# Fitting a nanobody to a charged helical face

A helical surface that mixes charged and oily side chains poses an awkward problem. A binder gains by covering leucine, valine and methionine, but in doing so it can strip water from nearby polar groups, which then need new partners. Our target, a Fibrobacter protein of the WXG100 family (proteins of about 100 residues with a WXG motif), presents such a surface. All structures and effects on binding here are computed, so treat them as plausible estimates rather than measurements.

The target sequence, which may be a single domain: MAFFTKSNLEDLRKEADQLSICVEHFLYAAEHIPESDWKTKGFYDNCIEKCNGRLKAIHFLMESIRRGRPVTEEELEESRELEDEKLSKLTKNAK

The starting nanobody: QVQLVETGGGLVQPGGSLRLSCTASGFTFRYALMNWVRQAPGKGLEWLSGIYHDGKDTYYADSVKGRFTISRDNAKNTLYLQMNSLQPDDTAVYFCAKGPFVMPLPDGDPDFAIWGQGTQVTVSS

In silico complex, binder last:
Amino acid sequence: MAFFTKSNLEDLRKEADQLSICVEHFLYAAEHIPESDWKTKGFYDNCIEKCNGRLKAIHFLMESIRRGRPVTEEELEESRELEDEKLSKLTKNAK
Amino acid sequence: QVQLVETGGGLVQPGGSLRLSCTASGFTFRYALMNWVRQAPGKGLEWLSGIYHDGKDTYYADSVKGRFTISRDNAKNTLYLQMNSLQPDDTAVYFCAKGPFVMPLPDGDPDFAIWGQGTQVTVSS
């Protein structure tokens, strides 16, 4: 049985902060795409949805830590899968 | 220059309702994750509720789930907390705060950088 420590909570907080910054950037970018370019707007909307999904997963994990409930390997894997999808899309859009 | 201003507090009877407002300025409210936190007399801070930027995803502490409803109006830069079925234990100063989180903080240590001044809610017979 594994419990998240104070250090793991700090790491999750850092990731959530970065995801929140990314969401703000994607929201700004989407607002500055012409309405006629619905494909690009859709791309940013999907990026926002995935970042929000990871944020929700992180918030769930932090709540579990706060309550002292062990976090399962399945929960950790789900969190990493969402992170990997987000990271892949960010690197494709970075330049 | 960044500012959050809570209003709508007051005295209410047990079982009553109250709606709090929090008006934001100095940042782009529609992008922010927003929270409500309270501090009862002689107690630490208690996270109550959080809401995502688009208003669709909301979270609540167990102590208020089912009684309180968080919402936002991004066009008015305003966050709301509808409080129903109020009891004396809900007596506190209520604050709004800007994320990055929409969740309970461990150990009662809400480390939000941006807070309002608070509004007093008193539930008494």

Numbering runs sequentially along each chain, with no antibody scheme applied. Each step makes one mutation in the current lead, within one of the nanobody's binding loops: CDR1, CDR2 or CDR3.

## CDR1 and the glutamates

What happens if we change the binder's Tyr31 to Arg? Predicted affinity is lower. This CDR1 tyrosine lies against the target's Glu24, Leu27, Tyr28 and Glu31, and hydrogen-bonds to Glu31. With arginine, the nanobody cannot be placed reliably. A positive charge might seem to suit the glutamates, but it apparently cannot substitute for the ring.

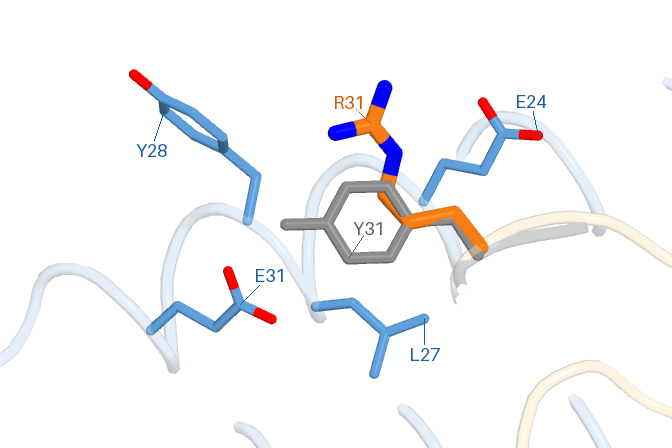
Tyr31 to Arg, overlaid on the earlier pose, with the old side chain gray, the new one orange, and target Glu24, Leu27, Tyr28 and Glu31 blue. The close-ups each come from a single predicted structure, whose polar contacts are dashed; only those that persist from model to model count as bonds in the text.

And the opposite charge, Tyr31 to Asp? This is also a poorer predicted binder, again without a trustworthy pose. Aspartate is too short to cover the same surface, and the target's glutamates would probably repel it. Tyr31 stays.

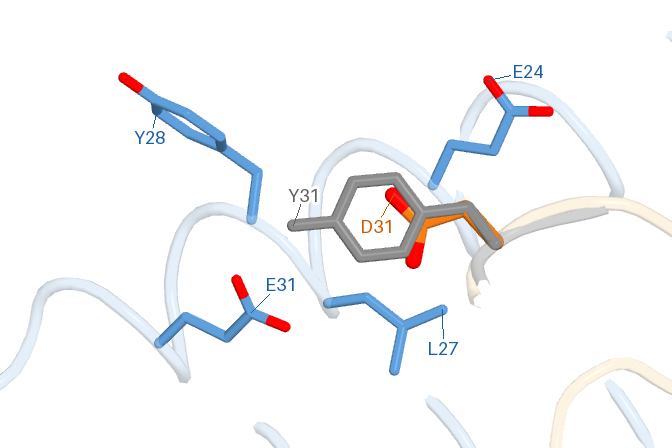
Tyr31 to Asp, overlaid on the earlier pose, with target Glu24, Leu27, Tyr28 and Glu31.

## CDR2 and the target's Lys56

How does the binder respond to Asp57 to Arg? The mutation is predicted to be harmful. Asp57, in CDR2, forms a salt bridge with the target's Lys56, whereas the arginine variant has no dependable placement. Repulsion between neighbouring positive charges is a likely cause.

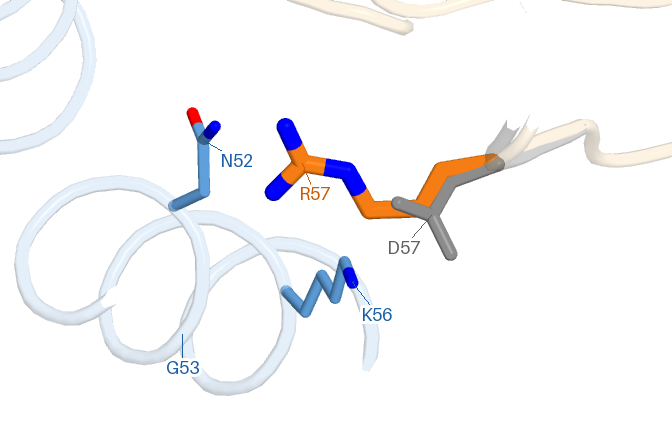
Asp57 to Arg, overlaid on the earlier pose, with target Asn52, Gly53 and Lys56.

What does Tyr52 to Phe do in the same loop? Predicted affinity is far higher, and this variant becomes the current lead. Tyrosine touches the target's Asn52, Leu55, Lys56 and His59, with hydrogen bonds to His59 and the Lys56 backbone. Phenylalanine gives up those bonds and the His59 contact but keeps the other packing. The hydroxyl may cost more to bury than its bonds repay.

CDR3 shifts too. Its Pro100 trades a backbone hydrogen bond to target Ser20 for packing against Ala16 and Ser20, its Leu105 reaches target Leu9, and its Val102 leaves target His59.

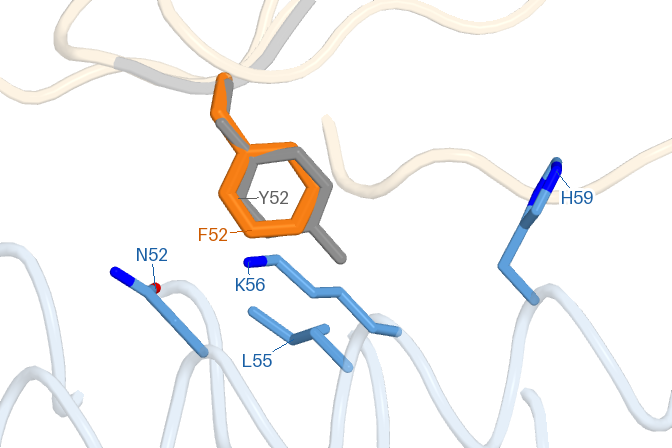
Tyr52 to Phe, with target Asn52, Leu55, Lys56 and His59.

## CDR3 near the target's Leu9

What comes of changing Leu105 to Phe in CDR3? The modelled interface deteriorates sharply. Leucine touches the target's Leu9, and phenylalanine extends to Arg13 and Met62 as well. Elsewhere, contacts with target His59 and the hydrogen bond to Ser20 return, but binder Pro100 loses its new packing and binder Met103 leaves target Arg66. That rearrangement may outweigh the ring's wider reach, though the contacts do not settle the cause.

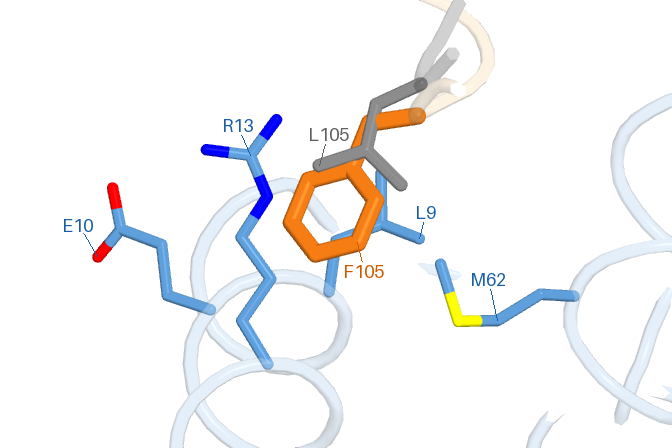
Leu105 to Phe, with target Leu9, Glu10, Arg13 and Met62.

## The rings around the target's Leu27

How does His53 to Leu fare in CDR2? It gives a much poorer predicted binder. Histidine rests against the target's Leu27 while hydrogen-bonding to Asn52, and the leucine variant finds no convincing pose. Leucine could offer oily contact but has no side-chain hydrogen bond to give, which suggests that this spot needs both.

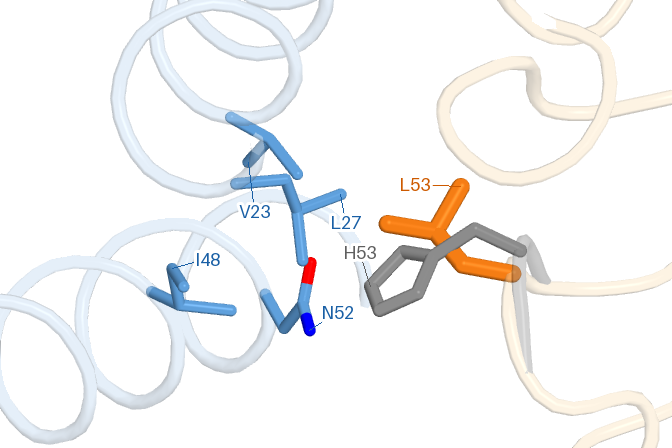
His53 to Leu, overlaid on the earlier pose, with target Val23, Leu27, Ile48 and Asn52.

What about a larger ring in CDR1, Tyr31 to Trp? Predicted affinity falls a long way. Tryptophan keeps the hydrogen bond to the target's Glu31 and the packing with Leu27, Tyr28 and Glu31, but loses Glu24. Since arginine and aspartate also fare poorly, the patch seems to favor tyrosine's particular shape.

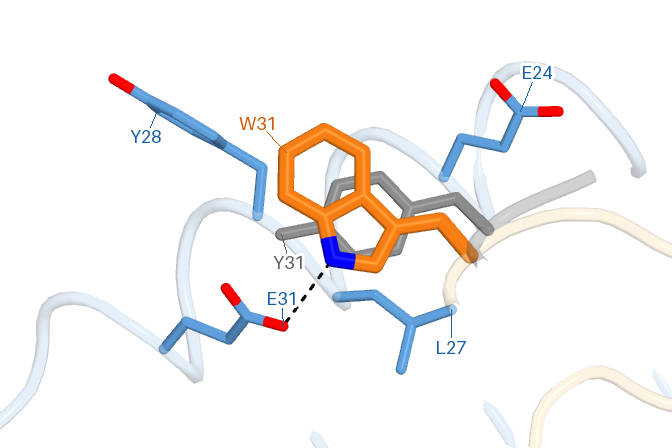
Tyr31 to Trp, with target Glu24, Leu27, Tyr28 and Glu31.

## CDR3 and CDR2 across the helices

What follows from Phe101 to Pro in CDR3? The modelled interface improves, and Pro101 joins Phe52 in the current lead. Phenylalanine only grazes the target's His59, while with proline the backbone hydrogen-bonds to it. Binder Leu105 loses touch with target Leu9. Proline restricts backbone motion, so it may steady the loop at a position where the large ring contributes little.

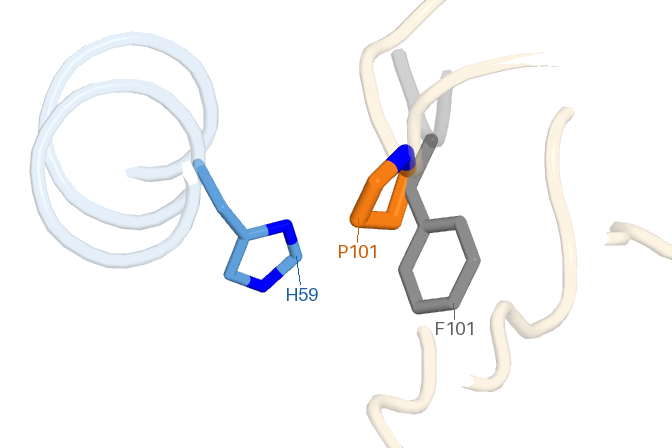
Phe101 to Pro, with target His59.

Next door, what is the effect of Pro100 to Val? The variant is inferior by the score. Proline sits against the target's Ala16, Asp17 and Ser20, whereas valine reaches only Ala16. Binder Leu105 regains target Leu9, but the backbone bond from Pro101 to target His59 disappears. Pro100 plausibly both fits the helix and positions its neighbour.

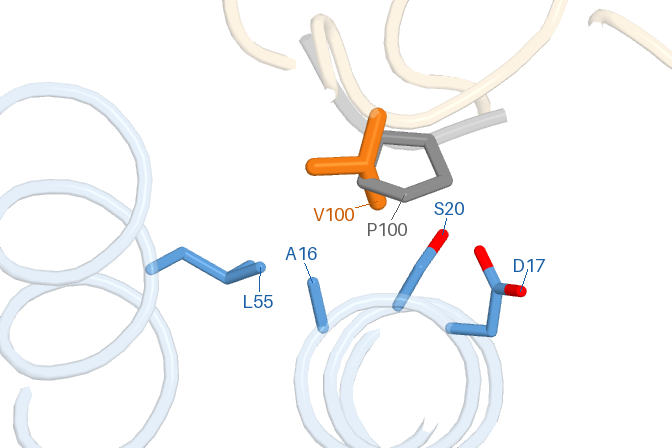
Pro100 to Val, with target Ala16, Asp17, Ser20 and Leu55.

Back in CDR2, what does Asp57 to Trp do? Predicted affinity is about the same, so the current lead keeps aspartate. Tryptophan still leans on the target's Lys56, without the salt bridge. Elsewhere, binder Leu105 meets target Leu9, binder Asp111 gains a backbone hydrogen bond to target Arg13, and binder Tyr59 leaves target Phe60. The salt bridge appears dispensable, although these shifts could mask its loss.

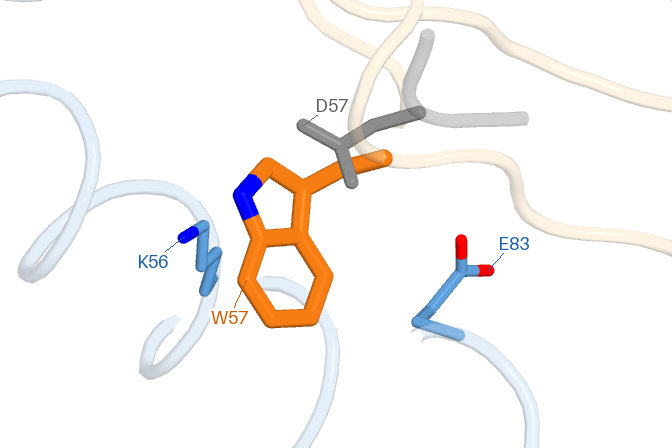
Asp57 to Trp, with target Lys56 and Glu83.

What if a CDR3 side chain is removed, with Val102 to Gly? This step is predicted to be harmless but brings no gain, and valine stays. Val102 touches the target's Ala16 and Met62, while glycine makes no lasting contact. Binder Pro101 switches from hydrogen bonding to packing at target His59, and binder Tyr59 loses target Phe60. Valine's contacts seem to contribute little in this setting.

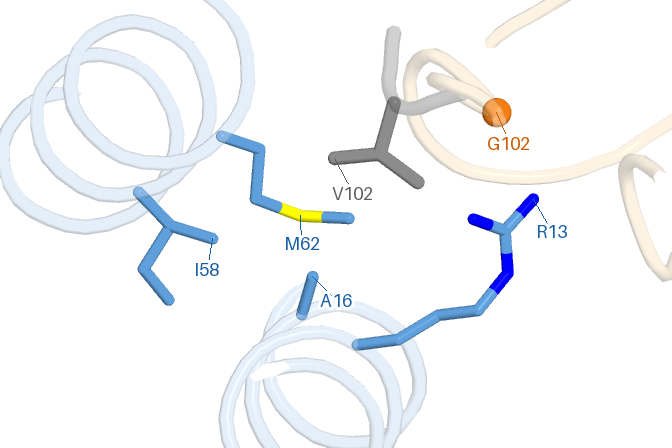
Val102 to Gly, with target Arg13, Ala16, Ile58 and Met62.

How does Phe52 to Trp compare in CDR2? It is a poorer predicted binder. Tryptophan retains the packing against the target's Asn52, Leu55 and Lys56 and adds a hydrogen bond to Asn52, while binder Leu105 picks up target Leu9. These contacts do not explain the decline. Together with the tyrosine result, it suggests a preference for a smaller, wholly nonpolar ring.

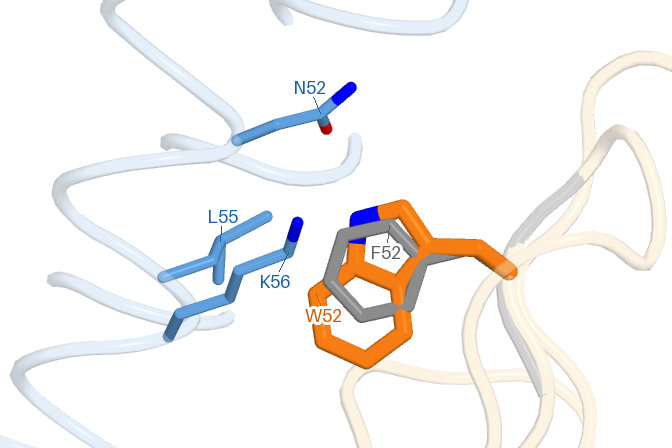
Phe52 to Trp, with the old binder overlaid on the new pose beside target Asn52, Leu55 and Lys56.

Does Asp57 to Gln make a difference? The two designs are about level by the score, and Asp57 remains. Glutamine keeps contact with the target's Lys56 but gives up the salt bridge, and binder Leu105 gains target Leu9. Very different neutral residues are thus tolerated, which points to positive charge as arginine's problem.

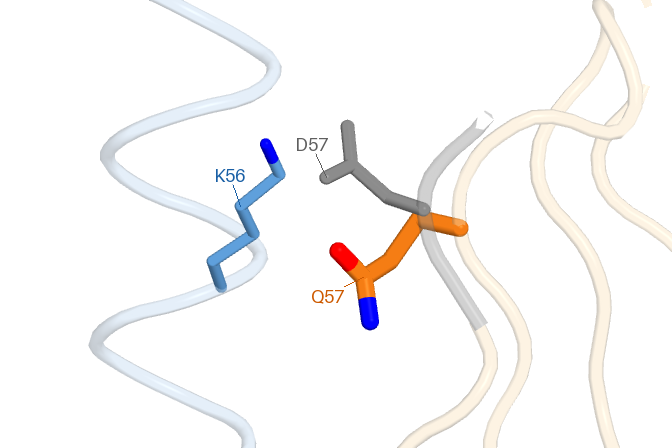
Asp57 to Gln, with target Lys56.

What does a polar side chain do in CDR3, with Pro100 to Gln? Predicted affinity drops. Glutamine touches the target's Ala16 and Asp17 and hydrogen-bonds to Asp17, but loses Ser20. As with valine, binder Pro101 also loses its bond to target His59. The new hydrogen bond apparently cannot replace proline's shape.

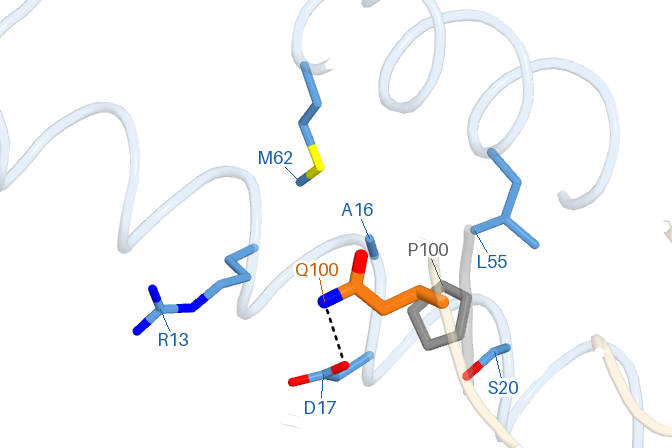
Pro100 to Gln, with target Arg13, Ala16, Asp17, Ser20, Leu55 and Met62.

Further along that loop, how does Leu105 to Tyr turn out? Predicted binding is essentially unchanged, and leucine is kept. In the current lead it touches the target's Arg13, whereas tyrosine lies against Lys6 and Leu9. Binder Tyr59 also leaves target Phe60. Ring size alone therefore cannot explain the phenylalanine result, though that comparison uses a loop without Pro101.

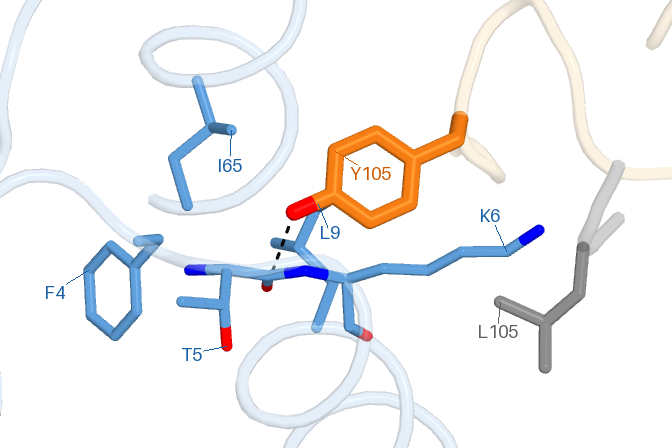
Leu105 to Tyr, with the old binder overlaid on the new pose beside target Phe4, Thr5, Lys6, Leu9 and Ile65.

## Around the target's Ser20

What happens with Leu33 to His in CDR1? The modelled interface improves greatly, and His33 enters the current lead. Leucine only brushes the target's Ser20, Val23 and Leu55. Histidine settles against Ser20 and Val23 and hydrogen-bonds to Ser20 and Asn52. Its ring can both donate and accept hydrogen bonds, which probably suits the gap between these polar groups.

Other contacts move as well. Binder His53 reaches target Val23, and framework Lys65 forms a salt bridge with target Glu63, although the binder's like-charged Asp62 also comes close to that glutamate. The binder's Trp47 and Pro101 lose their links to target His59, and its Val102 leaves target Met62.

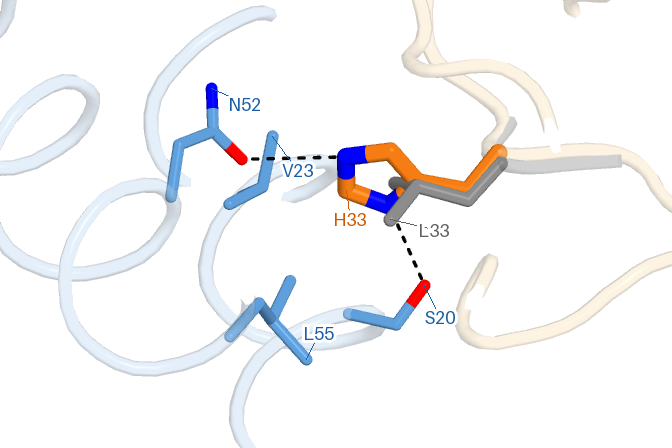
Leu33 to His, with target Ser20, Val23, Asn52 and Leu55.

With His33 in place, what does Pro100 to Ile do? It is predicted to be very harmful. Isoleucine keeps the target's Ala16 and Asp17 but exchanges Ser20 for Arg13. Binder His33 loses its hydrogen bonds to target Ser20 and Asn52, and binder Val102 leaves target Leu55. A mutation in CDR3 thus seems to unsettle CDR1, consistent with proline organizing its surroundings.

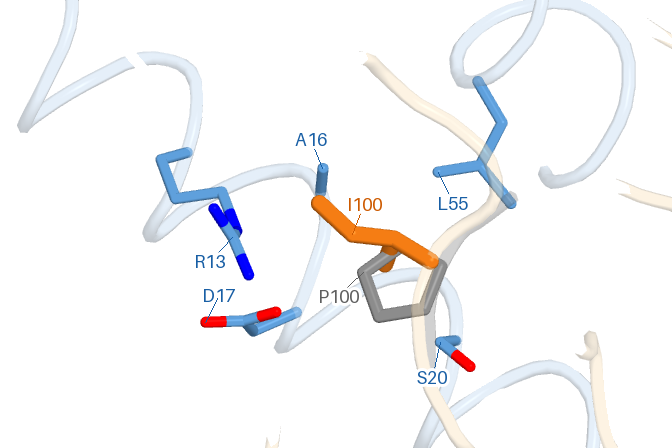
Pro100 to Ile, with target Arg13, Ala16, Asp17, Ser20 and Leu55.

## CDR2 and the target's Phe60

How does the binder take Tyr59 to Leu? Predicted affinity holds roughly steady, and the current lead keeps tyrosine. The ring touches the target's Lys56, His59 and Phe60, and leucine retains His59 and Phe60. Nonpolar contact with that pair appears to be enough.

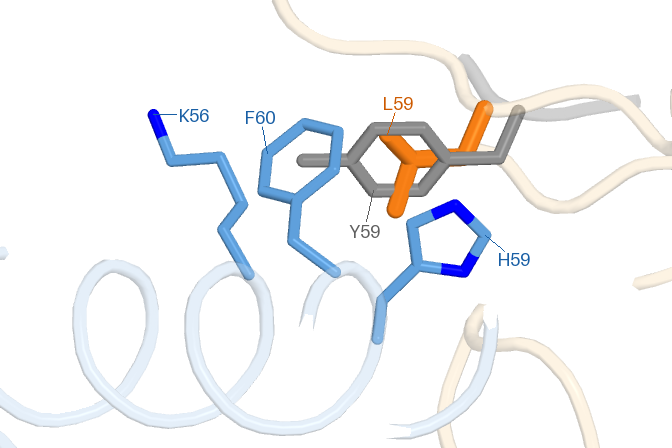
Tyr59 to Leu, with target Lys56, His59 and Phe60.

## What this target wants from a binder

The best design in the series carries Leu33 to His, Tyr52 to Phe and Phe101 to Pro. It is a far better predicted binder than the start, with a confidently modelled interface.

Its sequence: QVQLVETGGGLVQPGGSLRLSCTASGFTFRYAHMNWVRQAPGKGLEWLSGIFHDGKDTYYADSVKGRFTISRDNAKNTLYLQMNSLQPDDTAVYFCAKGPPVMPLPDGDPDFAIWGQGTQVTVSS

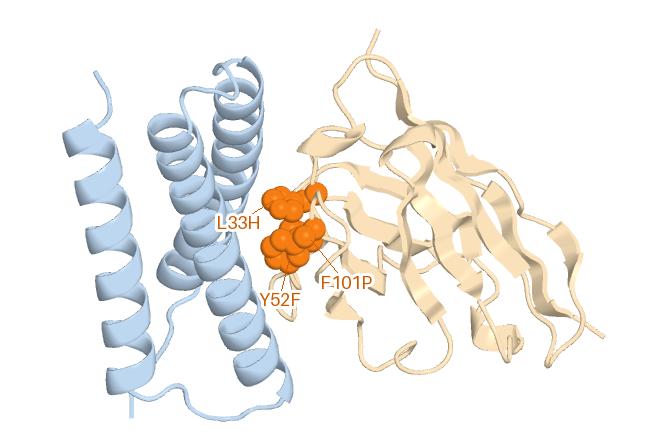
The final complex, with the target pale blue, the binder pale orange, and the mutated side chains His33, Phe52 and Pro101 as orange spheres.

The predictions favor a core of closely matched rings. On the binder, Tyr31 covers the target's patch from Glu24 to Glu31, and a plain Phe52 lies against target Asn52, Leu55 and Lys56. His33 and His53 combine packing with hydrogen bonds, both to target Asn52 and His33 also to Ser20. In CDR3, proline is preferred at position 100, against target Ala16, Asp17 and Ser20, and at position 101, probably for loop shape.

Around this core, the binder's Met103, Leu105 and Pro106 cover a surface that includes target Leu9, Met62 and Ile65. Its Arg30, Asp62, Lys65 and Lys98 pair with target Glu31, Arg67, Glu63 and Glu24 respectively, though no step tests those salt bridges directly. Binder positions 57, 59 and 102 look more forgiving, accepting tryptophan or glutamine at 57, leucine at 59 and glycine at 102.

The predictions argue against charge or extra bulk at binder position 31, tyrosine or tryptophan at 52, leucine at 53, a positive charge at 57, phenylalanine at 105, and replacing Pro100. They favor side chains that fit without disturbing their neighbours, and an added contact or hydrogen bond is no guarantee of higher predicted affinity.